# Editing a minibinder against a J domain-containing protein

The binder covers a surface of the target, a J domain-containing protein, built largely from β-strands. One strand offers its edge for backbone pairing, beside a hydrophobic patch bordered by charged side chains. Every structure and binding outcome described here is predicted by computation, and none is measured.

Target sequence: MRILTSFPEYVVANPYEVLGVTPAASAADIQKAYRKLAKQLHPDLNPGDKSAEEKFKEVAGAYDLLSDADKRKRFDNGEIDATGAERPQHNFYRDYATSDNGHHYTDHSGYADFMDTDDAFAELLRQGQRARANRRGRDLHYSLAIDFADSITGTSKRLTLPDGDTLDVRIPPGVVDGQVLRLKGKGAPGSGKGAAGDALIEVEVVPDRRFTRDGDNISLELPISLSEAVLGGRVRVPTPTGDVTMSVPKGSNTGTTLRLKGKGAPHSGGGFGDQFVKLKVVLPRTPDLELEAFVSNWEKGKDFNPREDRTS

Starting binder, 65 residues: MTYDSLYITKDEDGEEWVILIKKKKNHIHIRLIAGKHLTKKQKEIVEYYRKKYPGETFFNFEIEL

Modelled complex:
Amino acid sequence: MRILTSFPEYVVANPYEVLGVTPAASAADIQKAYRKLAKQLHPDLNPGDKSAEEKFKEVAGAYDLLSDADKRKRFDNGEIDATGAERPQHNFYRDYATSDNGHHYTDHSGYADFMDTDDAFAELLRQGQRARANRRGRDLHYSLAIDFADSITGTSKRLTLPDGDTLDVRIPPGVVDGQVLRLKGKGAPGSGKGAAGDALIEVEVVPDRRFTRDGDNISLELPISLSEAVLGGRVRVPTPTGDVTMSVPKGSNTGTTLRLKGKGAPHSGGGFGDQFVKLKVVLPRTPDLELEAFVSNWEKGKDFNPREDRTS
Amino acid sequence: MTYDSLYITKDEDGEEWVILIKKKKNHIHIRLIAGKHLTKKQKEIVEYYRKKYPGETFFNFEIEL
């Protein structure tokens, strides 16, 4: 905590001028002006800035004087002045993560009841630029988790940011996990004549339990029934763009791999890779007396040994 | 991992999103997570803050997720 040392020239400041209001301002106007300035100068948004700290103390002192109707009346009548007794600075720089907002309502902010969300977000973005006039804006580094299917087909989302602006997030088809997309000029605005920074989007593809990607090809393990394996049949197969119907050849088995042409990821040069469907024969989980009766009398099946190990 | 701010919003389809902001020395990092992609632990943490501060959508303090 820093204790403010009073000096004559320092304590002469007009509290109405400090808040940027006229002496005729209503109590509501004074409160509104205080809240706006307190948000702009808050240590959460101005860490280590001694100039902002001193101005924040000055603003808080002016509000303490003018927010009390009796003190304001006495000041306006010349009975007291803005001397010496600025409200002591709070521990903003030390208590950044858990700051008290100065009332009985929250323990997150030192001087404001609630921060206006759009002002706070905008100030966070501007904070990186205050040290230098005519500076290039900061780069904004985004990371975005998307579904596997969206990584194949592409996705577009429009989000409302805290400042009320919209963020249009566009991910091209075929993006790979960990890929970084650079959008020039889509970062934070510059100051003065400085150009905006860039937006960098690192894509995180959420693993899908069904699909695995290898280059521009994708793989899926598809369970099929015993009857589908033995007799063949038509099955619905998931793809990133929706289900398709596929024929299972008669006599298919676990490990049989089928190809869905053009159902993979887009090639960089145009066209598409393929989807490979690896079949897995799955039996019913509950006992089936008909199946048991059949296999009990199926001598060729009983003679078949799928574990017949080879010495080579 | 800690963040400086958390914001809860919706996309144009009404799906909830969590926006996490961390100010770094040379850039600002913004993580965009659809509600369906939050882990169970992350959902519990977000619900903790939503319950503690009803009606708020922006939280400007250090958050561990």

Each trial edits the incumbent, the best design so far, and is compared with it. Edited residues always belong to the binder.

## Trial 1: Positions 25, 31 and 60

R31->Y replaces a third-strand arginine that forms a salt bridge with target E204, while K25->P and N60->D alter loop residues lacking steady target contact. The variant is far less likely to bind, by the model. It has no reliable placement on the target, so contacts cannot identify the responsible edit.

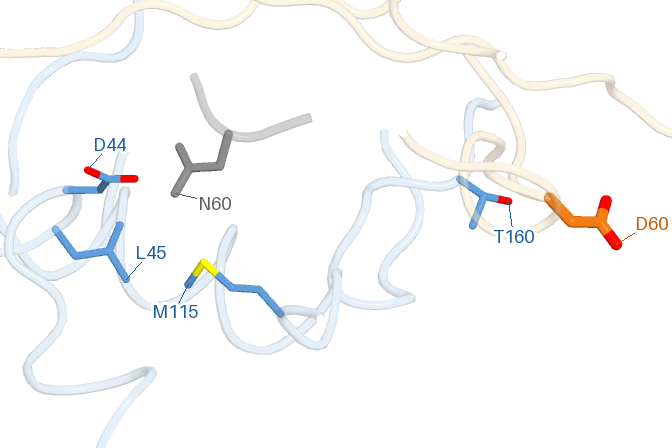
N60->D is shown with the old side chain gray, the new one orange, and target D44, L45, M115 and T160 blue. Dashes in these pictures mark polar contacts in a single prediction; only those that persist from model to model count as bonds in the text.

## Trial 2: Positions 17 and 31

W17->Y shrinks a second-strand ring that rests against target L144, K157 and L159, and R31->K changes the partner of target E204. Predicted affinity decreases.

Y17 retains only L159, K31 merely grazes target S143 and E204, and the repositioned binder loses the salt bridge from its D13 to target K157. Both edits conserve chemical character, but shorter reach may weaken either site.

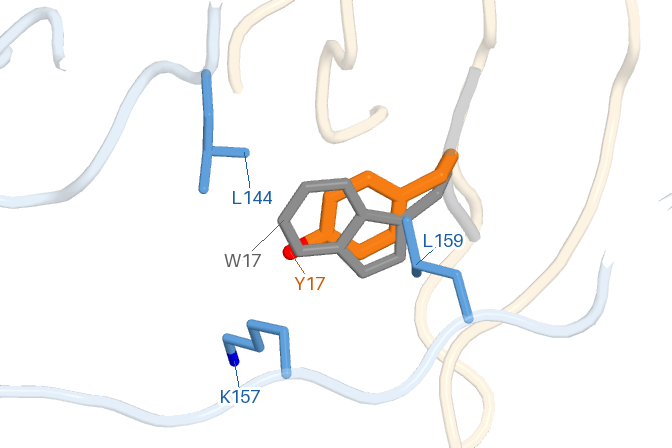
W17->Y is shown beside target L144, K157 and L159.

## Trial 3: Positions 12, 32 and 62

L32->M alters a third-strand leucine that nestles against target Y142, L144 and L159 and pairs with the S143 backbone. E12->K reverses the charge of a loop residue backbone-bonded to target R158, and E62->D changes one with no regular contact.

The design underperforms badly in silico, and no trustworthy complex emerges. Flexible methionine may fit the patch less well than leucine, although the edits are not separated.

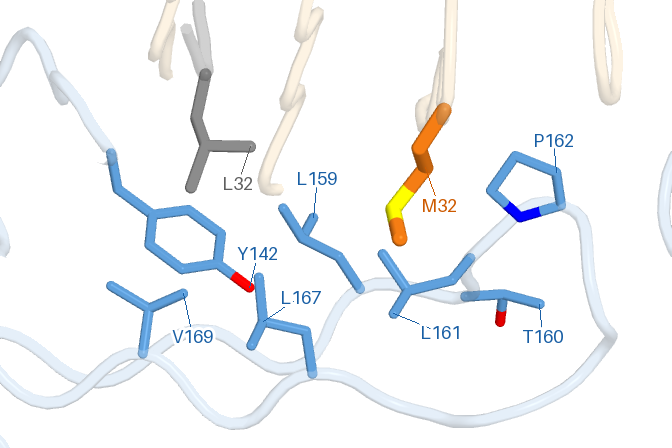
L32->M appears with target Y142, L159, L161 and L167.

## Trial 4: Positions 7, 27 and 28

Y7->K replaces a first-strand ring touching target L161 and P162. In the third strand, H27->Q alters a neighbour of target H141, and I28->Q a residue that touches target L140 and pairs with the H141 backbone. Predicted affinity is essentially unchanged, and the incumbent stays.

K7 still meets P162, while both glutamines only brush H141. The binder moves, losing its salt bridges to target K157 but bringing its I19, N26 and I33 to target P162, R138 and A145, respectively. Gains and losses may cancel.

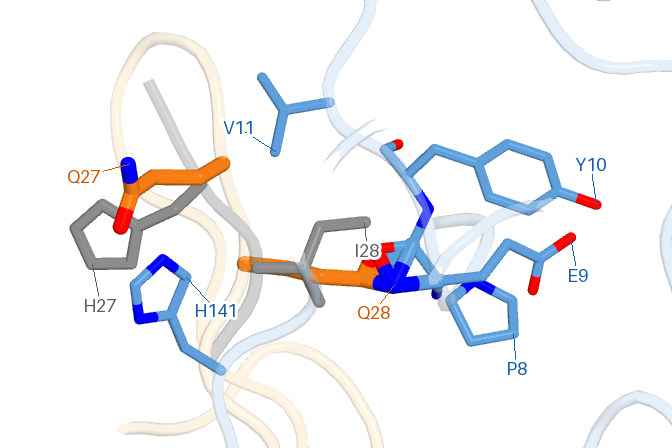
I28->Q and H27->Q are shown with target P8, E9, Y10, V11 and H141.

## Trial 5: Positions 15, 21 and 30

I30->V shortens a residue that lies against target L140 and Y142 and pairs with the H141 and S143 backbone. In the second strand, E15->Y replaces a marginal contact with target K157, and I21->M a residue without a steady partner.

By the model, this variant is less likely to bind. Its position on the target is uncertain, leaving the decline unexplained.

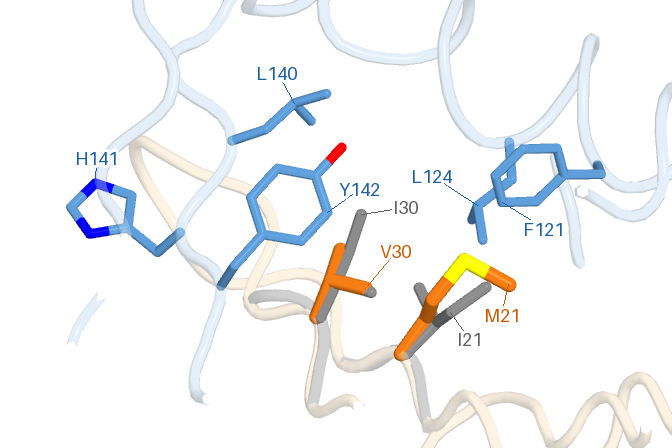
I30->V and I21->M appear with target F121, L124, L140, H141 and Y142.

## Trial 6: Positions 32 and 60

L32->V trims the leucine touching target Y142, L144 and L159, and N60->Q lengthens a loop residue outside the interface. Predicted affinity decreases.

V32 makes backbone hydrogen bonds with target S143 and A145, but its side chain reaches only L144. Since Q60 stays unengaged, lost hydrophobic packing is the likelier cause.

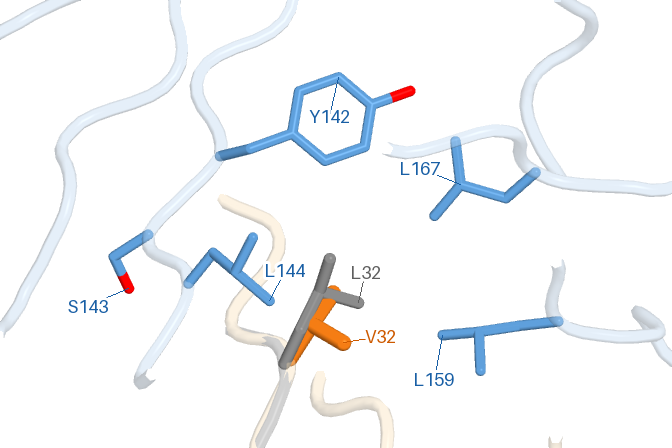
L32->V is shown with target Y142, S143, L144, L159 and L167.

## Trial 7: Positions 32 and 61

L32->Y enlarges the residue facing the same hydrophobic patch, while F61->H changes a fifth-strand residue with no stable contact. In silico, the variant underperforms by a wide margin and cannot be placed reliably. A rigid, hydroxyl-bearing ring may not fit where leucine does, though H61 could also disturb the fold.

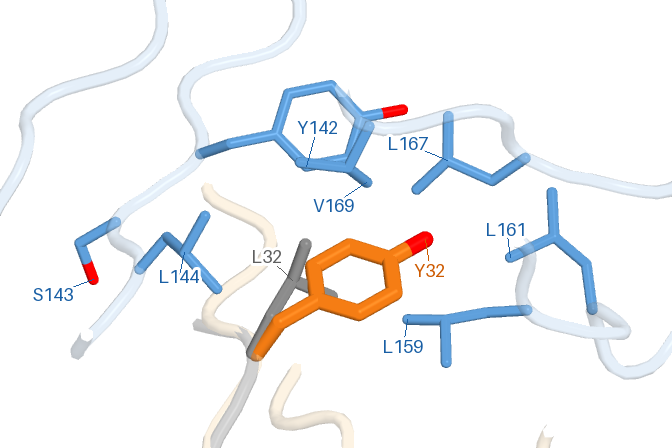
L32->Y appears among target Y142, L144, L159, L161 and L167.

## Trial 8: Positions 11, 30 and 61

D11->Q neutralizes a first-strand residue salt-bridged to target K157. I30->K puts a charge where isoleucine touches target L140 and Y142, and F61->V shrinks the unengaged phenylalanine. Predicted affinity increases greatly, and this design becomes the incumbent.

Q11 lies along target L159 and T160 and hydrogen-bonds to the T160 backbone. K30 keeps the strand pairing and Y142 contact while adding a salt bridge to target E9, a dual role suited to lysine's hydrocarbon stem and charged tip. V61 meets target M1. As the binder resettles, its I19 reaches target P162, while its T9 and D13 lose their polar links. Any of the three edits may contribute to the gain.

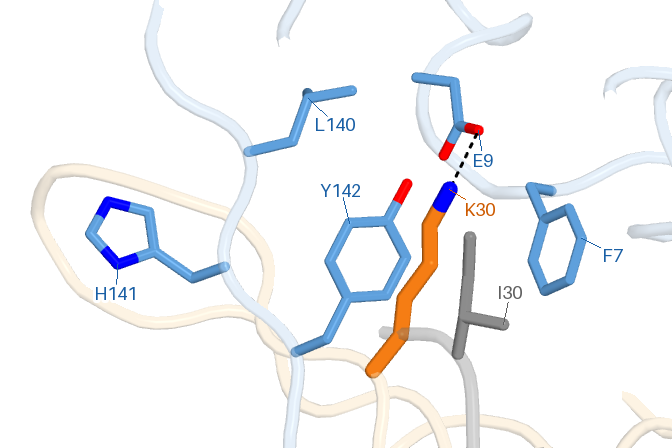
I30->K is shown with target F7, E9, L140, H141 and Y142.

## Trial 9: Positions 21, 32 and 56

L32->R introduces charge against target Y142, L144 and L159. I21->Q and the loop edit E56->D alter residues now touching target F7 and I3, respectively. The model makes binding much less likely and finds no dependable arrangement. Burying arginine among hydrophobic groups is plausibly costly, consistent with a preference for leucine here.

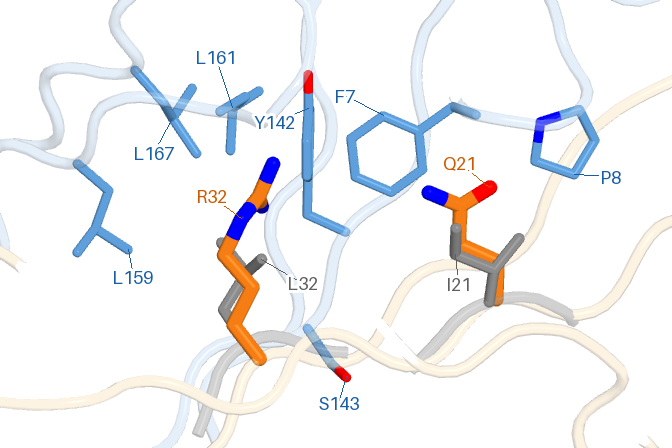
L32->R and I21->Q appear with target F7, Y142, L159, L161 and L167.

## Trial 10: Positions 33 and 58

I33->Y enlarges a third-strand contact with target A145, and F58->W a fourth-strand contact with target L4, T5 and F7. Predicted affinity decreases sharply. Crowding is possible, but there is no credible complex in which to check it.

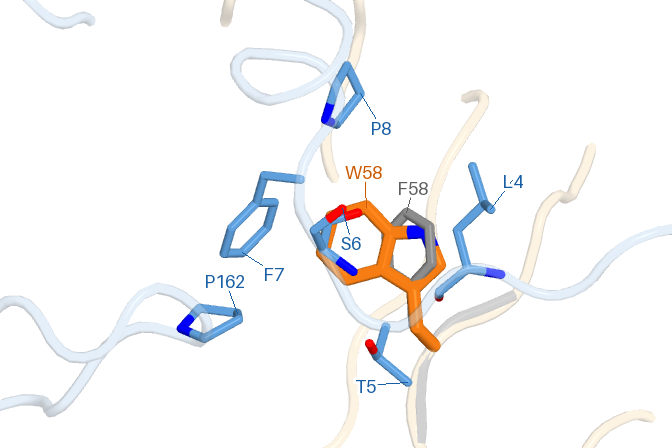
F58->W is shown near target L4, T5, F7 and P162.

## Trial 11: Positions 7 and 31

Y7->S removes the ring beside target P162, and R31->D reverses the charge paired with target E204. The design underperforms heavily in silico.

S7 still touches P162, but D31 only skims target S143, and binder K30 loses target E9. Repulsion between aspartate and E204 is a reasonable suspect, although serine may also weaken the first strand.

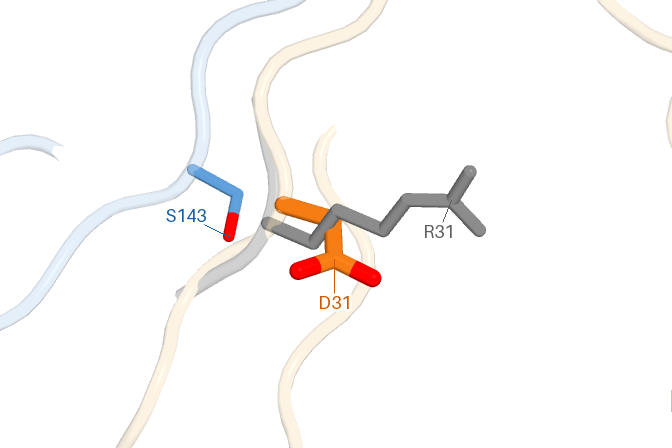
R31->D is shown beside target S143.

## Trial 12: Positions 21, 53 and 58

I21->F changes a contact with target F7, Y53->F a loop contact with target M1, and F58->I the ring against target L4, T5 and F7. The variant is about as likely to bind, by the model, and is not carried forward.

F21 grazes target P162, F53 meets target R2, and I58 disengages. Binder I28 and K30 also lose target E9, suggesting that these contacts with the target's N-terminal segment matter little.

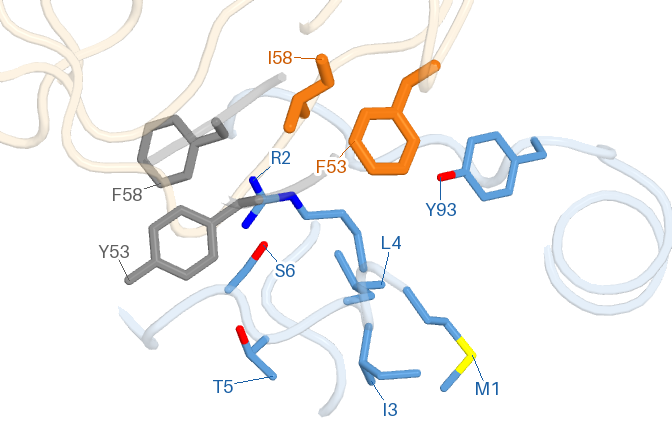
F58->I and Y53->F appear with target M1 through S6 and Y93.

## Trial 13: Positions 31 and 36

R31->Y removes the arginine paired with target E204, and K36->R changes a loop residue salt-bridged to target D147. The variant outperforms the incumbent in silico and replaces it.

Y31 rests on target S143, and R36 keeps the D147 bridge despite approaching positively charged target K157. Binder H29 gains contact with target H141 and a hydrogen bond to the S143 backbone, while binder H37 settles against D147. Better seating along the strand may explain the gain, though neither edit is isolated. Tyrosine also appears at this position in trial 1, so its companion edits or background evidently matter.

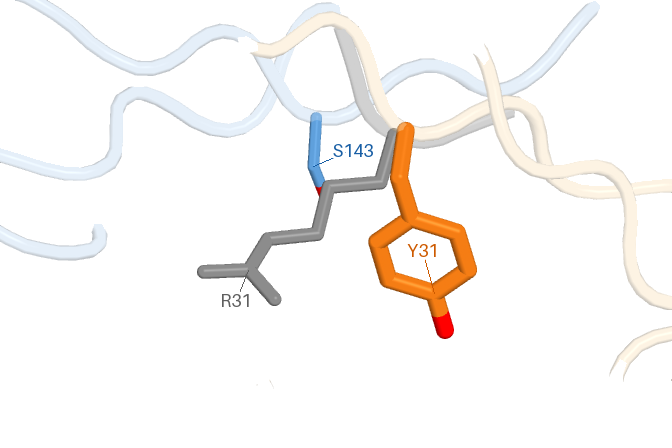
R31->Y is shown beside target S143.

## Trial 14: Positions 4, 9 and 37

H37->Y replaces a loop histidine that touches target I146 and V206 and hydrogen-bonds to D147. In the first strand, D4->M alters an unengaged residue and T9->Y one that scarcely reaches target T160. Predicted affinity decreases steeply.

M4 remains unengaged, Y9 spreads over target T160 to P162, and Y37 still bonds to D147. However, binder R36 loses its salt bridge and binder I19 leaves target L161. The larger rings may displace more useful interactions, though contacts alone hardly explain so large a fall.

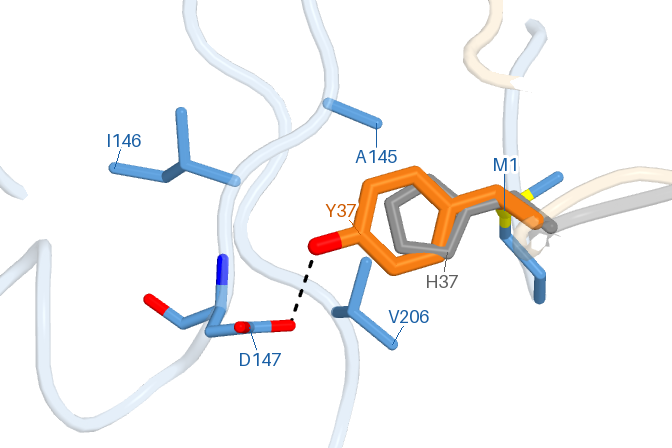
H37->Y appears with target M1, A145, I146, D147 and V206.

## The final design and the target's preferences

The best design comes from trial 13 and carries D11->Q, I30->K, R31->Y, K36->R and F61->V. It far outperforms the start in silico. In its confidently modelled interface, K30 forms a salt bridge with target D163.

Final sequence: MTYDSLYITKQEDGEEWVILIKKKKNHIHKYLIAGRHLTKKQKEIVEYYRKKYPGETFFNVEIEL

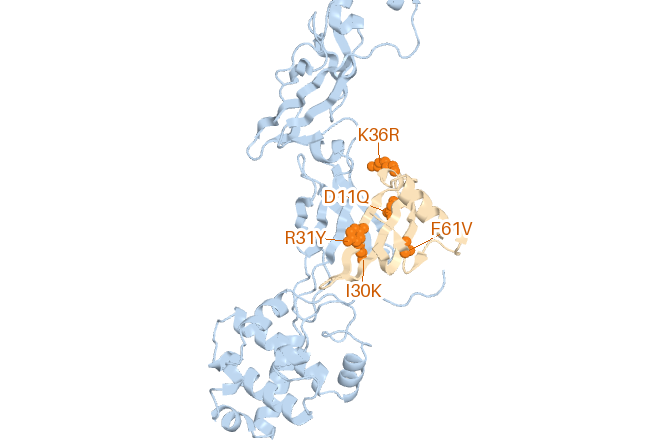
The final complex is shown with the target pale blue, the binder pale orange, and side chains that differ from the start as orange spheres.

The predictions favor a binder strand paired through positions 30 and 32 with the backbone of target H141, S143 and A145. Binder L32 and W17 cover the hydrophobic patch around target L144 and L159, and binder I19 extends that cover to target L161 and P162. Around this core, the favored combination is glutamine at 11 for the target's T160 backbone, lysine at 30, tyrosine at 31, and arginine at 36 with histidine at 37 for target D147.

The predictions disfavor replacing L32, since every variant doing so underperforms, always alongside other edits. More tentatively, they argue against a smaller ring at 17, an acid at 31, and the paired enlargements at 33 and 58 or at 9 and 37. Contacts with the target's N-terminal segment appear more negotiable than those along its strands.